The target is a recombinase family protein from an unclassified Kineosporia, and the sequence used here may be just one domain of it. The site spans helices, strands and the loops between them, mixing charged side chains with hydrophobic patches.

Target sequence: MPTRQVFGYVNLPSQRTDVERDVATARREIATYAESEGYDLAGVFTDIDPTSQRGLDALKGAVRNGDVAAVIVPDMEQLTHLPCLLGADLPTAGRYVGAPVLPVHDS

The binder is a nanobody, numbered sequentially along its chain rather than by an antibody scheme.

Starting sequence: DVQLVESGGGLVQAGGSLGLSCAASGTISKIYIMGWYRQAPGKQREMVATSSSGGSTYYADSAKGRFTISRDNAKNTVYLQMNSLKPEDTAVYYCNYEDFGVAGDSKDYWGQGTQVTVSS

Modelled complex:
């Protein structure tokens, strides 16, 4: 049977806002979505420093090393403002990450 | 709040085995991840193995084939069985609990750590 294991990814650029609250909100949205869809959330990777992609790199490594059904993001903007994925559609983002990308929010 | 109680660890000869245990108590989320990380002197803390509340497991390359993570859902406890130990496995091992804010506080919790020393 297909795996139900998923990861989440959050990219919140460094801002003068309450980053901890924004990250916590995004993580909760991902977990809620995963639960409602019957997925097993195995982790959430986060980038908040605009000069670093360590979270994205770790995500790609985890997807490569596991049997992963999807990667959940709050919305596609989490990925498409990155230089490597500027303007990418879902299939392109999925190929880059190594698994289908599922946005919680369509916008 | 979540409290973590670690046990196990110690000194063992290369090729030997050790088991680690970590029990979580307090306000336990429906969706959470528990796992083991380790830190050797002068190095960054690294993931060893994780287990999701839904049953998924994940292992670092250095642990695959030698270490096994398991859980007792009734006790909210995870175990790390470490076999074929090498001197390179010498480190302080930390239990971790990660919460996503679904009926929880969305905070990470860490144990105090337990020393594992593998002599040649």
């Amino acid at each position: 049977m297909p795996t139900r294991q998923v990861f989440g990814y959050v990219n919140l650029p460094s801002q003068r806002t309450d980053v901890e609250r924004d990250v916590a909100t995004a993580r909760r949205e991902i977990a809620t979505y995963a639960e409602s869809e019957g997925y097993d959330l195995a982790g959430v990777f986060t980038d908040i420093d605009p000069t670093s992609q360590r979270g994205l790199d770790a995500l790609k490594g985890a997807v490569r090393n596991g049997d992963v059904a999807a990667v959940i993001v709050p919305d596609m903007e989490q990925l498409t403002h990155l230089p490597c994925l500027l303007g990418a559609d879902l299939p392109t983002a999925g190929r880059y990450v190594g698994a289908p990308v599922l946005p919680v929010h369509d916008s | 709040d979540v409290q973590l109680v670690e046990s196990g660890g110690g000194l063992v000869q290369a090729g030997g085995s050790l088991g680690l245990s970590c029990a979580a108590s307090g306000t336990i989320s429906k969706i959470y991840i528990m796992g083991w990380y380790r830190q050797a002197p002068g190095k960054q803390r690294e993931m060893v193995a994780t287990s999701s509340s839904g049953g998924s497991t994940y292992y670092a390359d250095s642990a695959k084939g030698r270490f096994t993570i398991s859980r007792d859902n009734a006790k909210n406890t995870v175990y790390l069985q470490m076999n074929s130990l090498k001197p390179e496995d010498t480190a302080v091992y930390y239990c971790n609990y990660e919460d996503f804010g679904v009926a929880g506080d969305s905070k990470d919790y860490w144990g105090q750590g337990t020393q594992v020393t593998v002599s040649s």

Every structure and outcome below is a computational prediction, untested by experiment. A script picks the mutations, all in the binder, and each variant is built from and compared with the best design so far, called the reference.

## Tyrosines in CDR1 and CDR3

What happens with I31Y in CDR1, plus V102Y and K107P in CDR3? The variant ranks far worse, and has no reliable pose. In the reference, binder I31 rests on the target's helical A31 and E35, V102 also touches target A31, and K107 has no steady partner. Two larger rings may crowd that helix, though the mutations cannot be judged separately.

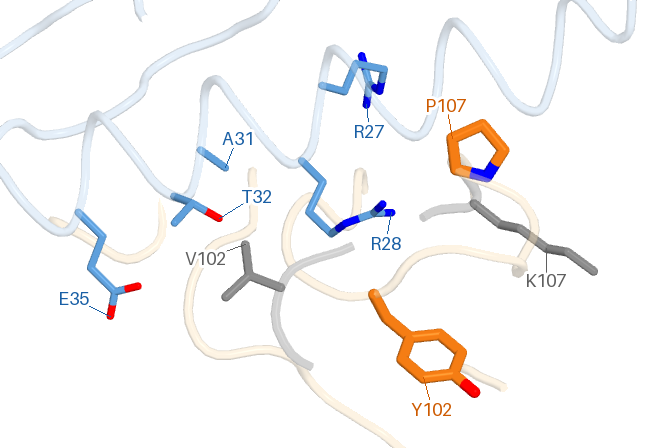
V102Y and K107P overlaid on the reference pose near target R28, A31 and E35, with old side chains gray, new ones orange and target residues blue. In every panel, a dashed line is a polar contact in that particular model; only those that persist from model to model count as bonds in the text.

## Positions 55, 56 and 100

How do G55R and S56T in CDR2 fare with F100Y in CDR3? Predicted binding is much weaker, with no dependable placement. Binder S56 normally hydrogen bonds to target D40 through backbone and side chain, with G55 close by, while F100 packs against target R27, A31, L41 and V44. Extra bulk could disturb either patch.

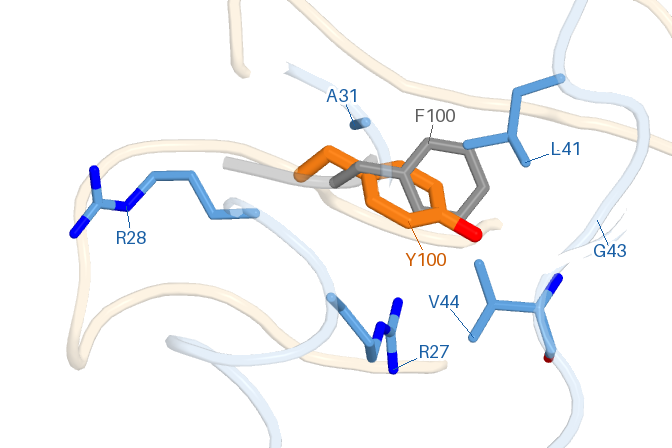
F100Y beside target R27, A31, L41 and V44.

## Leucines and a phenylalanine

What about G54L in CDR2 with E98L and G101F in CDR3? The modelled interface deteriorates sharply, leaving the pose uncertain. Leucine cannot form the salt bridge that binder E98 makes with target R27. The glycines only graze target D40 and R28, but replacing them may restrict how their loops bend.

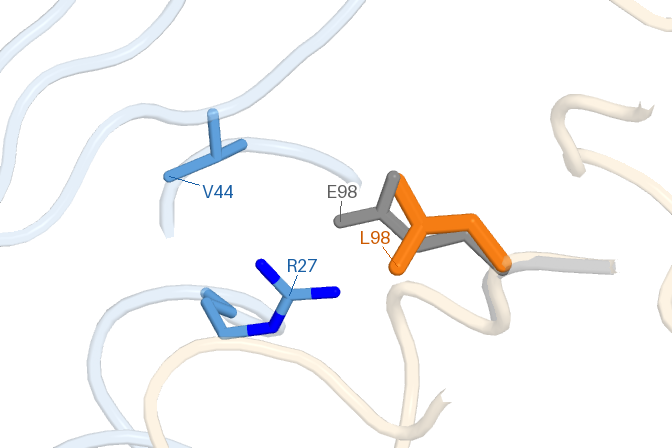
E98L overlaid on the reference pose, near target R27 and V44.

## Reworking CDR3

Where do D99S, F100Q and S106L leave the design? It ranks about the same, so the reference stays. Binder position 99 loses its backbone hydrogen bond to target R27, and Q100 keeps none of the phenylalanine's packing. The pose shifts, however: L106 settles on target A31 and T32, and binder Y37 hydrogen bonds to R27. The new contacts seem to offset the lost ones.

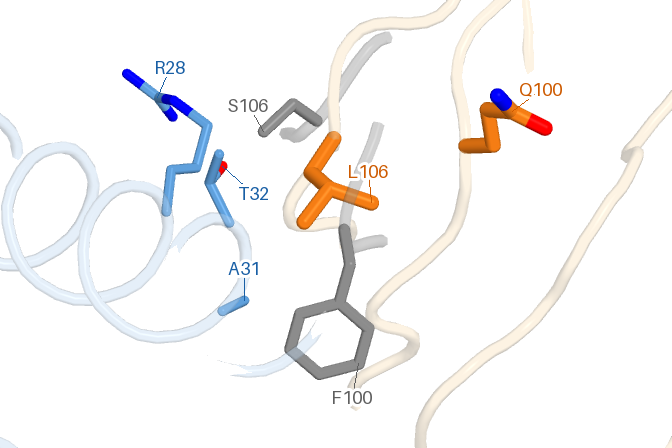
F100Q and S106L near target R28, A31 and T32, with the old binder overlaid on the new pose.

## Two isoleucines and a serine

How does the design take I31V and I33Y in CDR1, with S106R in CDR3? It ranks much worse, and no clear pose emerges. Valine offers less surface to the target helix, and tyrosine may be too big where binder I33 meets target A42. Arginine also puts positive charge at a position near target R27.

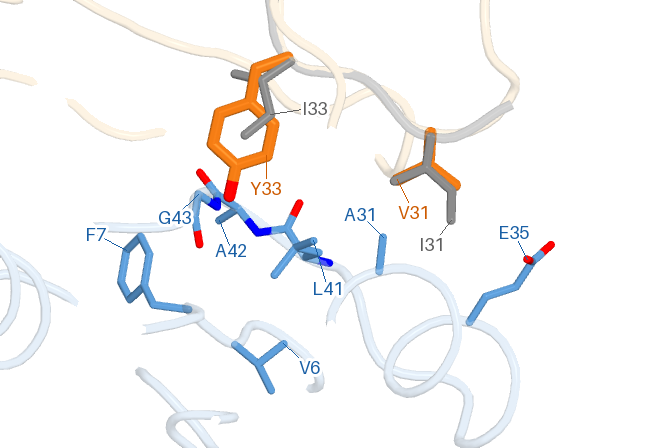
I33Y and I31V overlaid on the reference pose, near target A31, E35 and A42.

## Positions 54, 56 and 100

What comes of G54P and S56Y in CDR2, together with F100L? They are predicted to diminish binding greatly, and the complex is poorly defined. Proline constrains the loop beside target D40, and tyrosine probably cannot reproduce serine's short-range hydrogen bond to it. Leucine, meanwhile, removes the binder's ring from beside target L41.

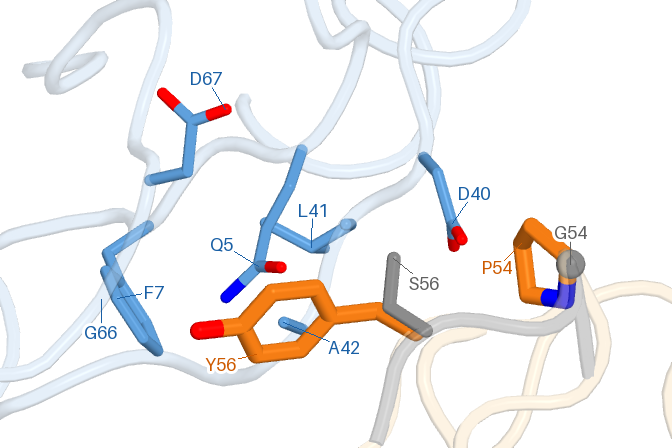
S56Y and G54P overlaid on the reference pose, near target Q5, F7 and D40.

## A tyrosine and a glycine

What does I31Y do when paired with S52G in CDR2? This variant ranks far worse, without a trustworthy pose. Glycine gives up the hydrogen bond from binder S52 to target D40. Tyrosine has to fit against the target helix, next to the salt bridge between binder K30 and target E35.

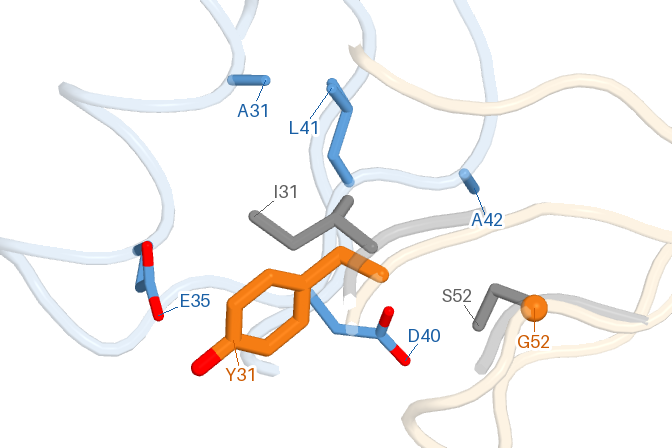
I31Y and S52G overlaid on the reference pose, near target A31, E35 and D40.

## An arginine and a glutamate

How do Y58R in CDR2 and D99E in CDR3 work out? The design is predicted to bind far more weakly, and its position is unresolved. Binder Y58 lies against target A62 and N65, where a flexible, charged arginine may substitute poorly for a ring. D99 bonds to target R27 through its backbone, which glutamate could in principle still do.

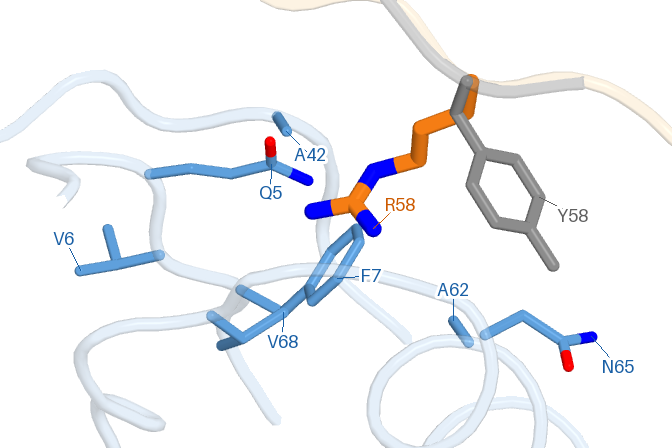
Y58R overlaid on the reference pose, near target F7, A62 and N65.

## An extra carbon, twice

What follows from V102L and D108E in CDR3? The ranking is essentially unchanged, and neither is kept. Leucine packs on target A31 as valine did, while binder position 108 goes from brushing target R27 to having no steady partner. Both swaps preserve the side chain's chemistry, which may explain the tolerance.

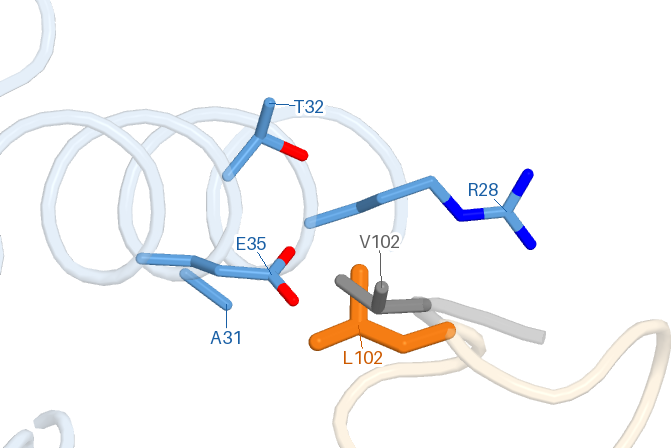
V102L beside target R28, A31 and T32.

## Positions 31 and 98

How does I31F fare with E98D? The variant ranks worse. The shorter aspartate still forms a salt bridge with target R27, but F31 finds no steady contact, and binder K30 loses target E35. New hydrogen bonds, including binder Q44 to target R54, apparently fail to make up for the loosened hold on the helix.

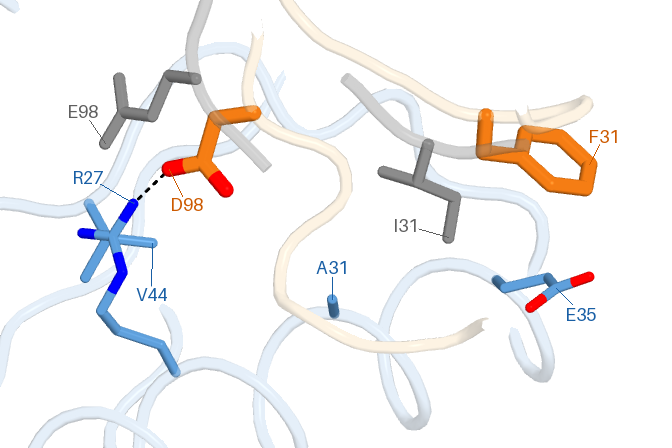
I31F and E98D near target R27, A31 and E35.

## Positions 31 and 100

What is the effect of I31V with F100Y? The modelled interface deteriorates. Binder Y100 adds a hydrogen bond to the backbone of target V44, but both it and V102 lose target A31, which the smaller V31 only skims. Binder D99 also drops its bond to target R27. Thinner coverage of the helix plausibly outweighs the gains.

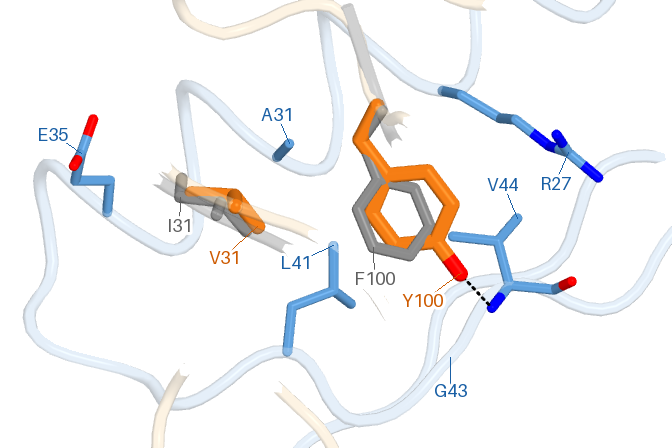
F100Y and I31V near target A31, E35, L41 and V44.

## Methyls and a hydroxyl

What do S52T, Y58F and G101A bring? Predicted binding falls steeply, with no convincing pose. The binder gains methyl groups near target D40 and R28, and loses the hydroxyl from the ring lying on target A62 and N65. These are small changes, and the contacts do not explain so large a drop.

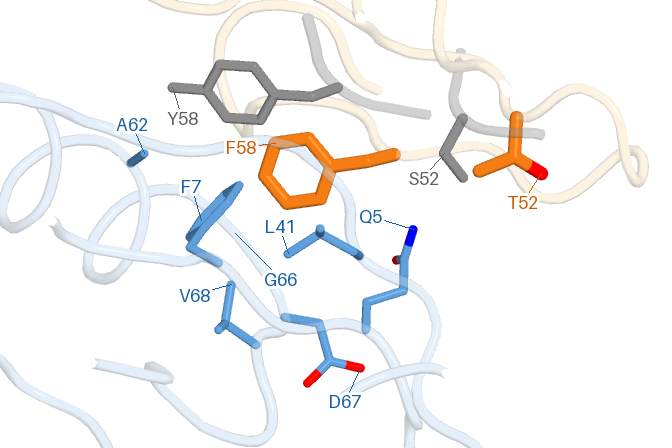
Y58F and S52T near target F7, L41 and A62.

## Positions 99, 100 and 102

How does CDR3 respond to D99Q, F100W and V102H? The variant ranks far worse and cannot be placed reliably. Tryptophan may overfill the space between target R27, A31, L41 and V44. Glutamine also removes a negative charge near R27, and histidine replaces a hydrophobic contact with A31. Any of these could contribute.

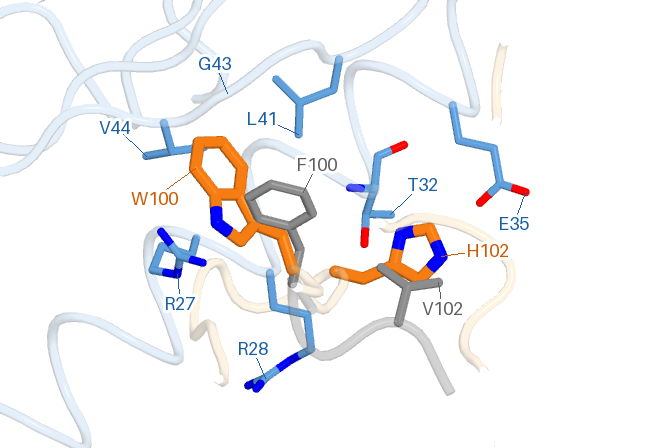
F100W and V102H overlaid on the reference pose, near target R27, E35 and L41.

## Positions 30, 31 and 52

What happens when K30S in CDR1 joins I31Y and S52G? The variant ranks better and becomes the reference, carrying all three forward. Binder Y31 now packs against target A31, A34, E35 and L41, and hydrogen bonds to the backbone of target Y39 and L41. Its hydroxyl offers something isoleucine, valine and phenylalanine lack.

The K30 salt bridge to target E35 and the S52 bond to target D40 are gone, as are the contacts of binder D99 and V102. Elsewhere, binder M47 gains target F45 and Q44 bonds to target R54. Since I31Y and S52G ranked far worse without it, K30S makes the difference in this combination. Perhaps releasing the lysine lets the tyrosine settle in.

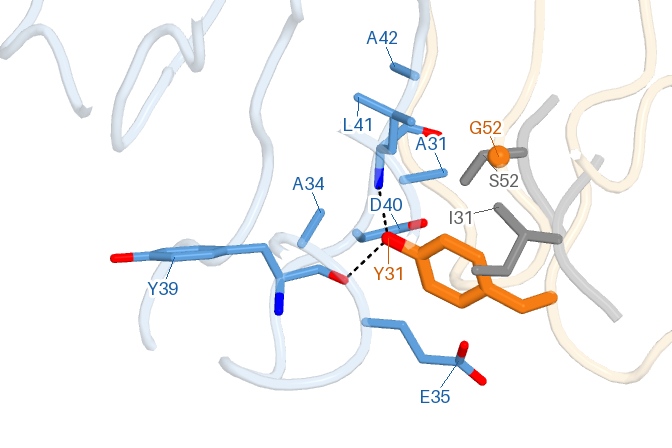
I31Y and S52G near target A31, A34, E35, Y39, D40 and L41.

## Positions 31, 57 and 100

How does the new reference take Y31L, F100E and, in CDR2, T57M? The modelled interface deteriorates badly, and the pose becomes uncertain. Leucine cannot make the tyrosine's hydrogen bonds, and glutamate brings charge toward the target's hydrophobic A31 and L41. Binder T57 bonds to target Q5 through its backbone, so methionine's effect is less clear.

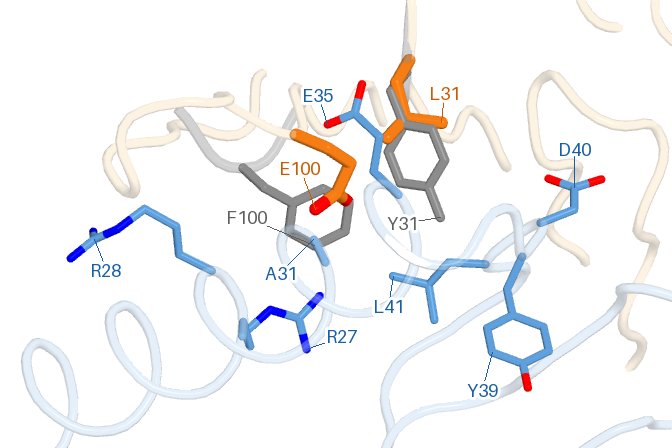
Y31L and F100E overlaid on the reference pose, near target R27, A31, Y39 and L41.

## Positions 58, 59 and 100

What about Y58F and Y59H in CDR2, with F100V? The design ranks much worse, with no dependable pose. Binder Y58 packs on target F7, F45 and A62, which phenylalanine might also manage, and Y59 only brushes target N65. Valine's short reach toward target R27, A31 and L41 is one possible cause.

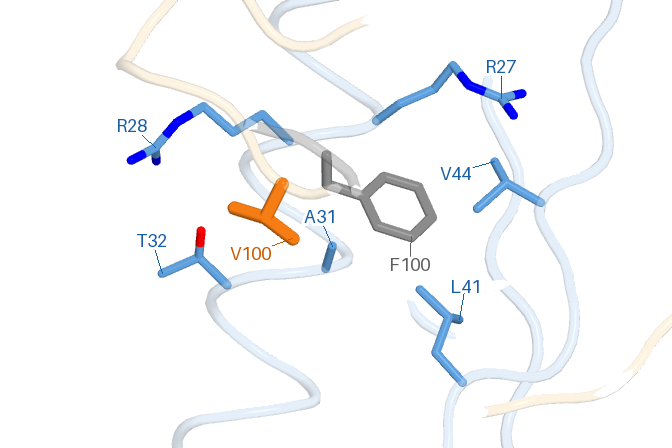
F100V beside target R27, A31 and L41.

## An arginine and an isoleucine

Where do S56R and F100I lead? They are predicted to weaken binding severely, and no clear placement remains. Arginine might seem a natural partner for target D40, but binder S56 sits close against D40 and Q5, probably leaving little room. Isoleucine keeps position 100 hydrophobic while giving up the flat ring.

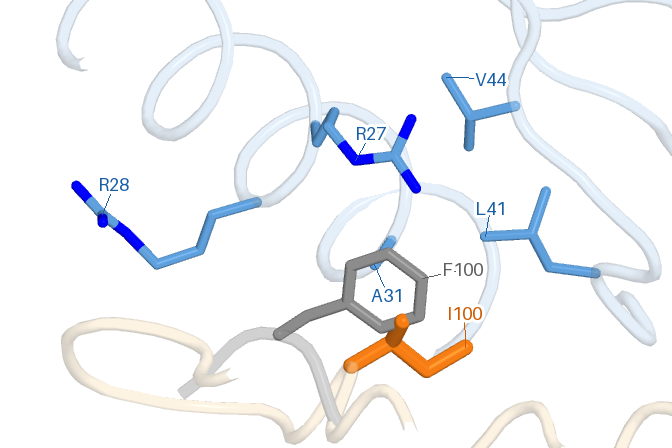
F100I overlaid on the reference pose, near target R27, A31 and L41.

## A histidine and a proline

What do V102H and K107P do in CDR3? They are predicted to boost binding, and both are kept. Neither old side chain has a steady contact, and the new ones merely graze target E35 and A24, respectively. Binder F100, however, gains packing on target R28. The pair may act by shaping the loop, though neither can be credited alone. Both appeared earlier in poorly ranked variants, so context evidently matters.

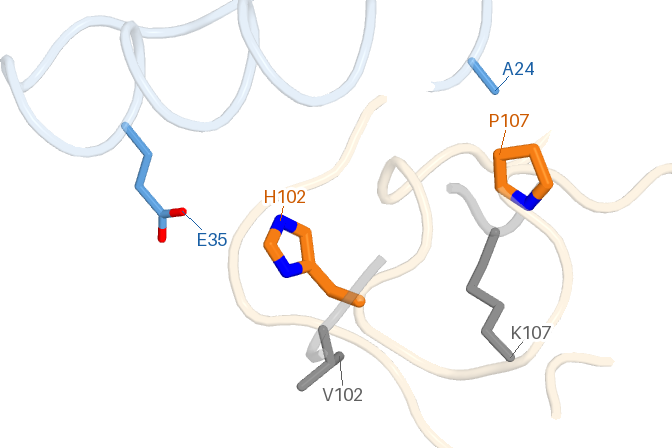
V102H and K107P near target E35 and A24.

## What this target wants

The best design overall carries K30S, I31Y, S52G, V102H and K107P. It ranks far better than the start, with a confidently predicted interface.

Final sequence: DVQLVESGGGLVQAGGSLGLSCAASGTISSYYIMGWYRQAPGKQREMVATSGSGGSTYYADSAKGRFTISRDNAKNTVYLQMNSLKPEDTAVYYCNYEDFGHAGDSPDYWGQGTQVTVSS

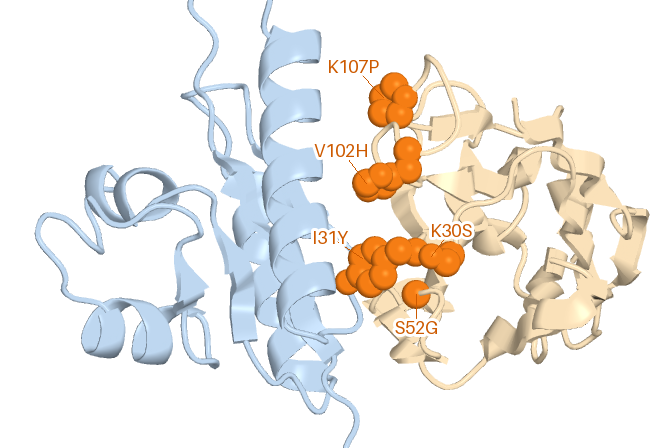
The final complex, with the target pale blue, the binder pale orange and the mutated side chains as orange spheres.

The predictions favor a tyrosine at binder position 31, packed against the target helix and bonded to the backbone of target Y39 and L41, provided S30 and G52 accompany it. They favor phenylalanine at 100, among target R27, R28, A31, L41 and V44, with an acid at 98 to pair with R27. Histidine at 102 and proline at 107 are favored together, despite little direct contact.

In CDR2, the preferred arrangement keeps binder G54, G55 and S56 small, their backbones bonding to target D40, and lays Y58 over target F7, F45 and A62. Binder I33 covers target L41 to G43, while the framework's Q44, M47 and D61 meet target R54, F45 and N65.

The predictions argue against bulk at binder positions 54 to 56, losing the acid at 98, and keeping K30 beside Y31. Replacing F100 never improves the ranking, and breaks even only in a shifted pose. Because these mutations always came in groups, the cautions apply most firmly to the combinations tried.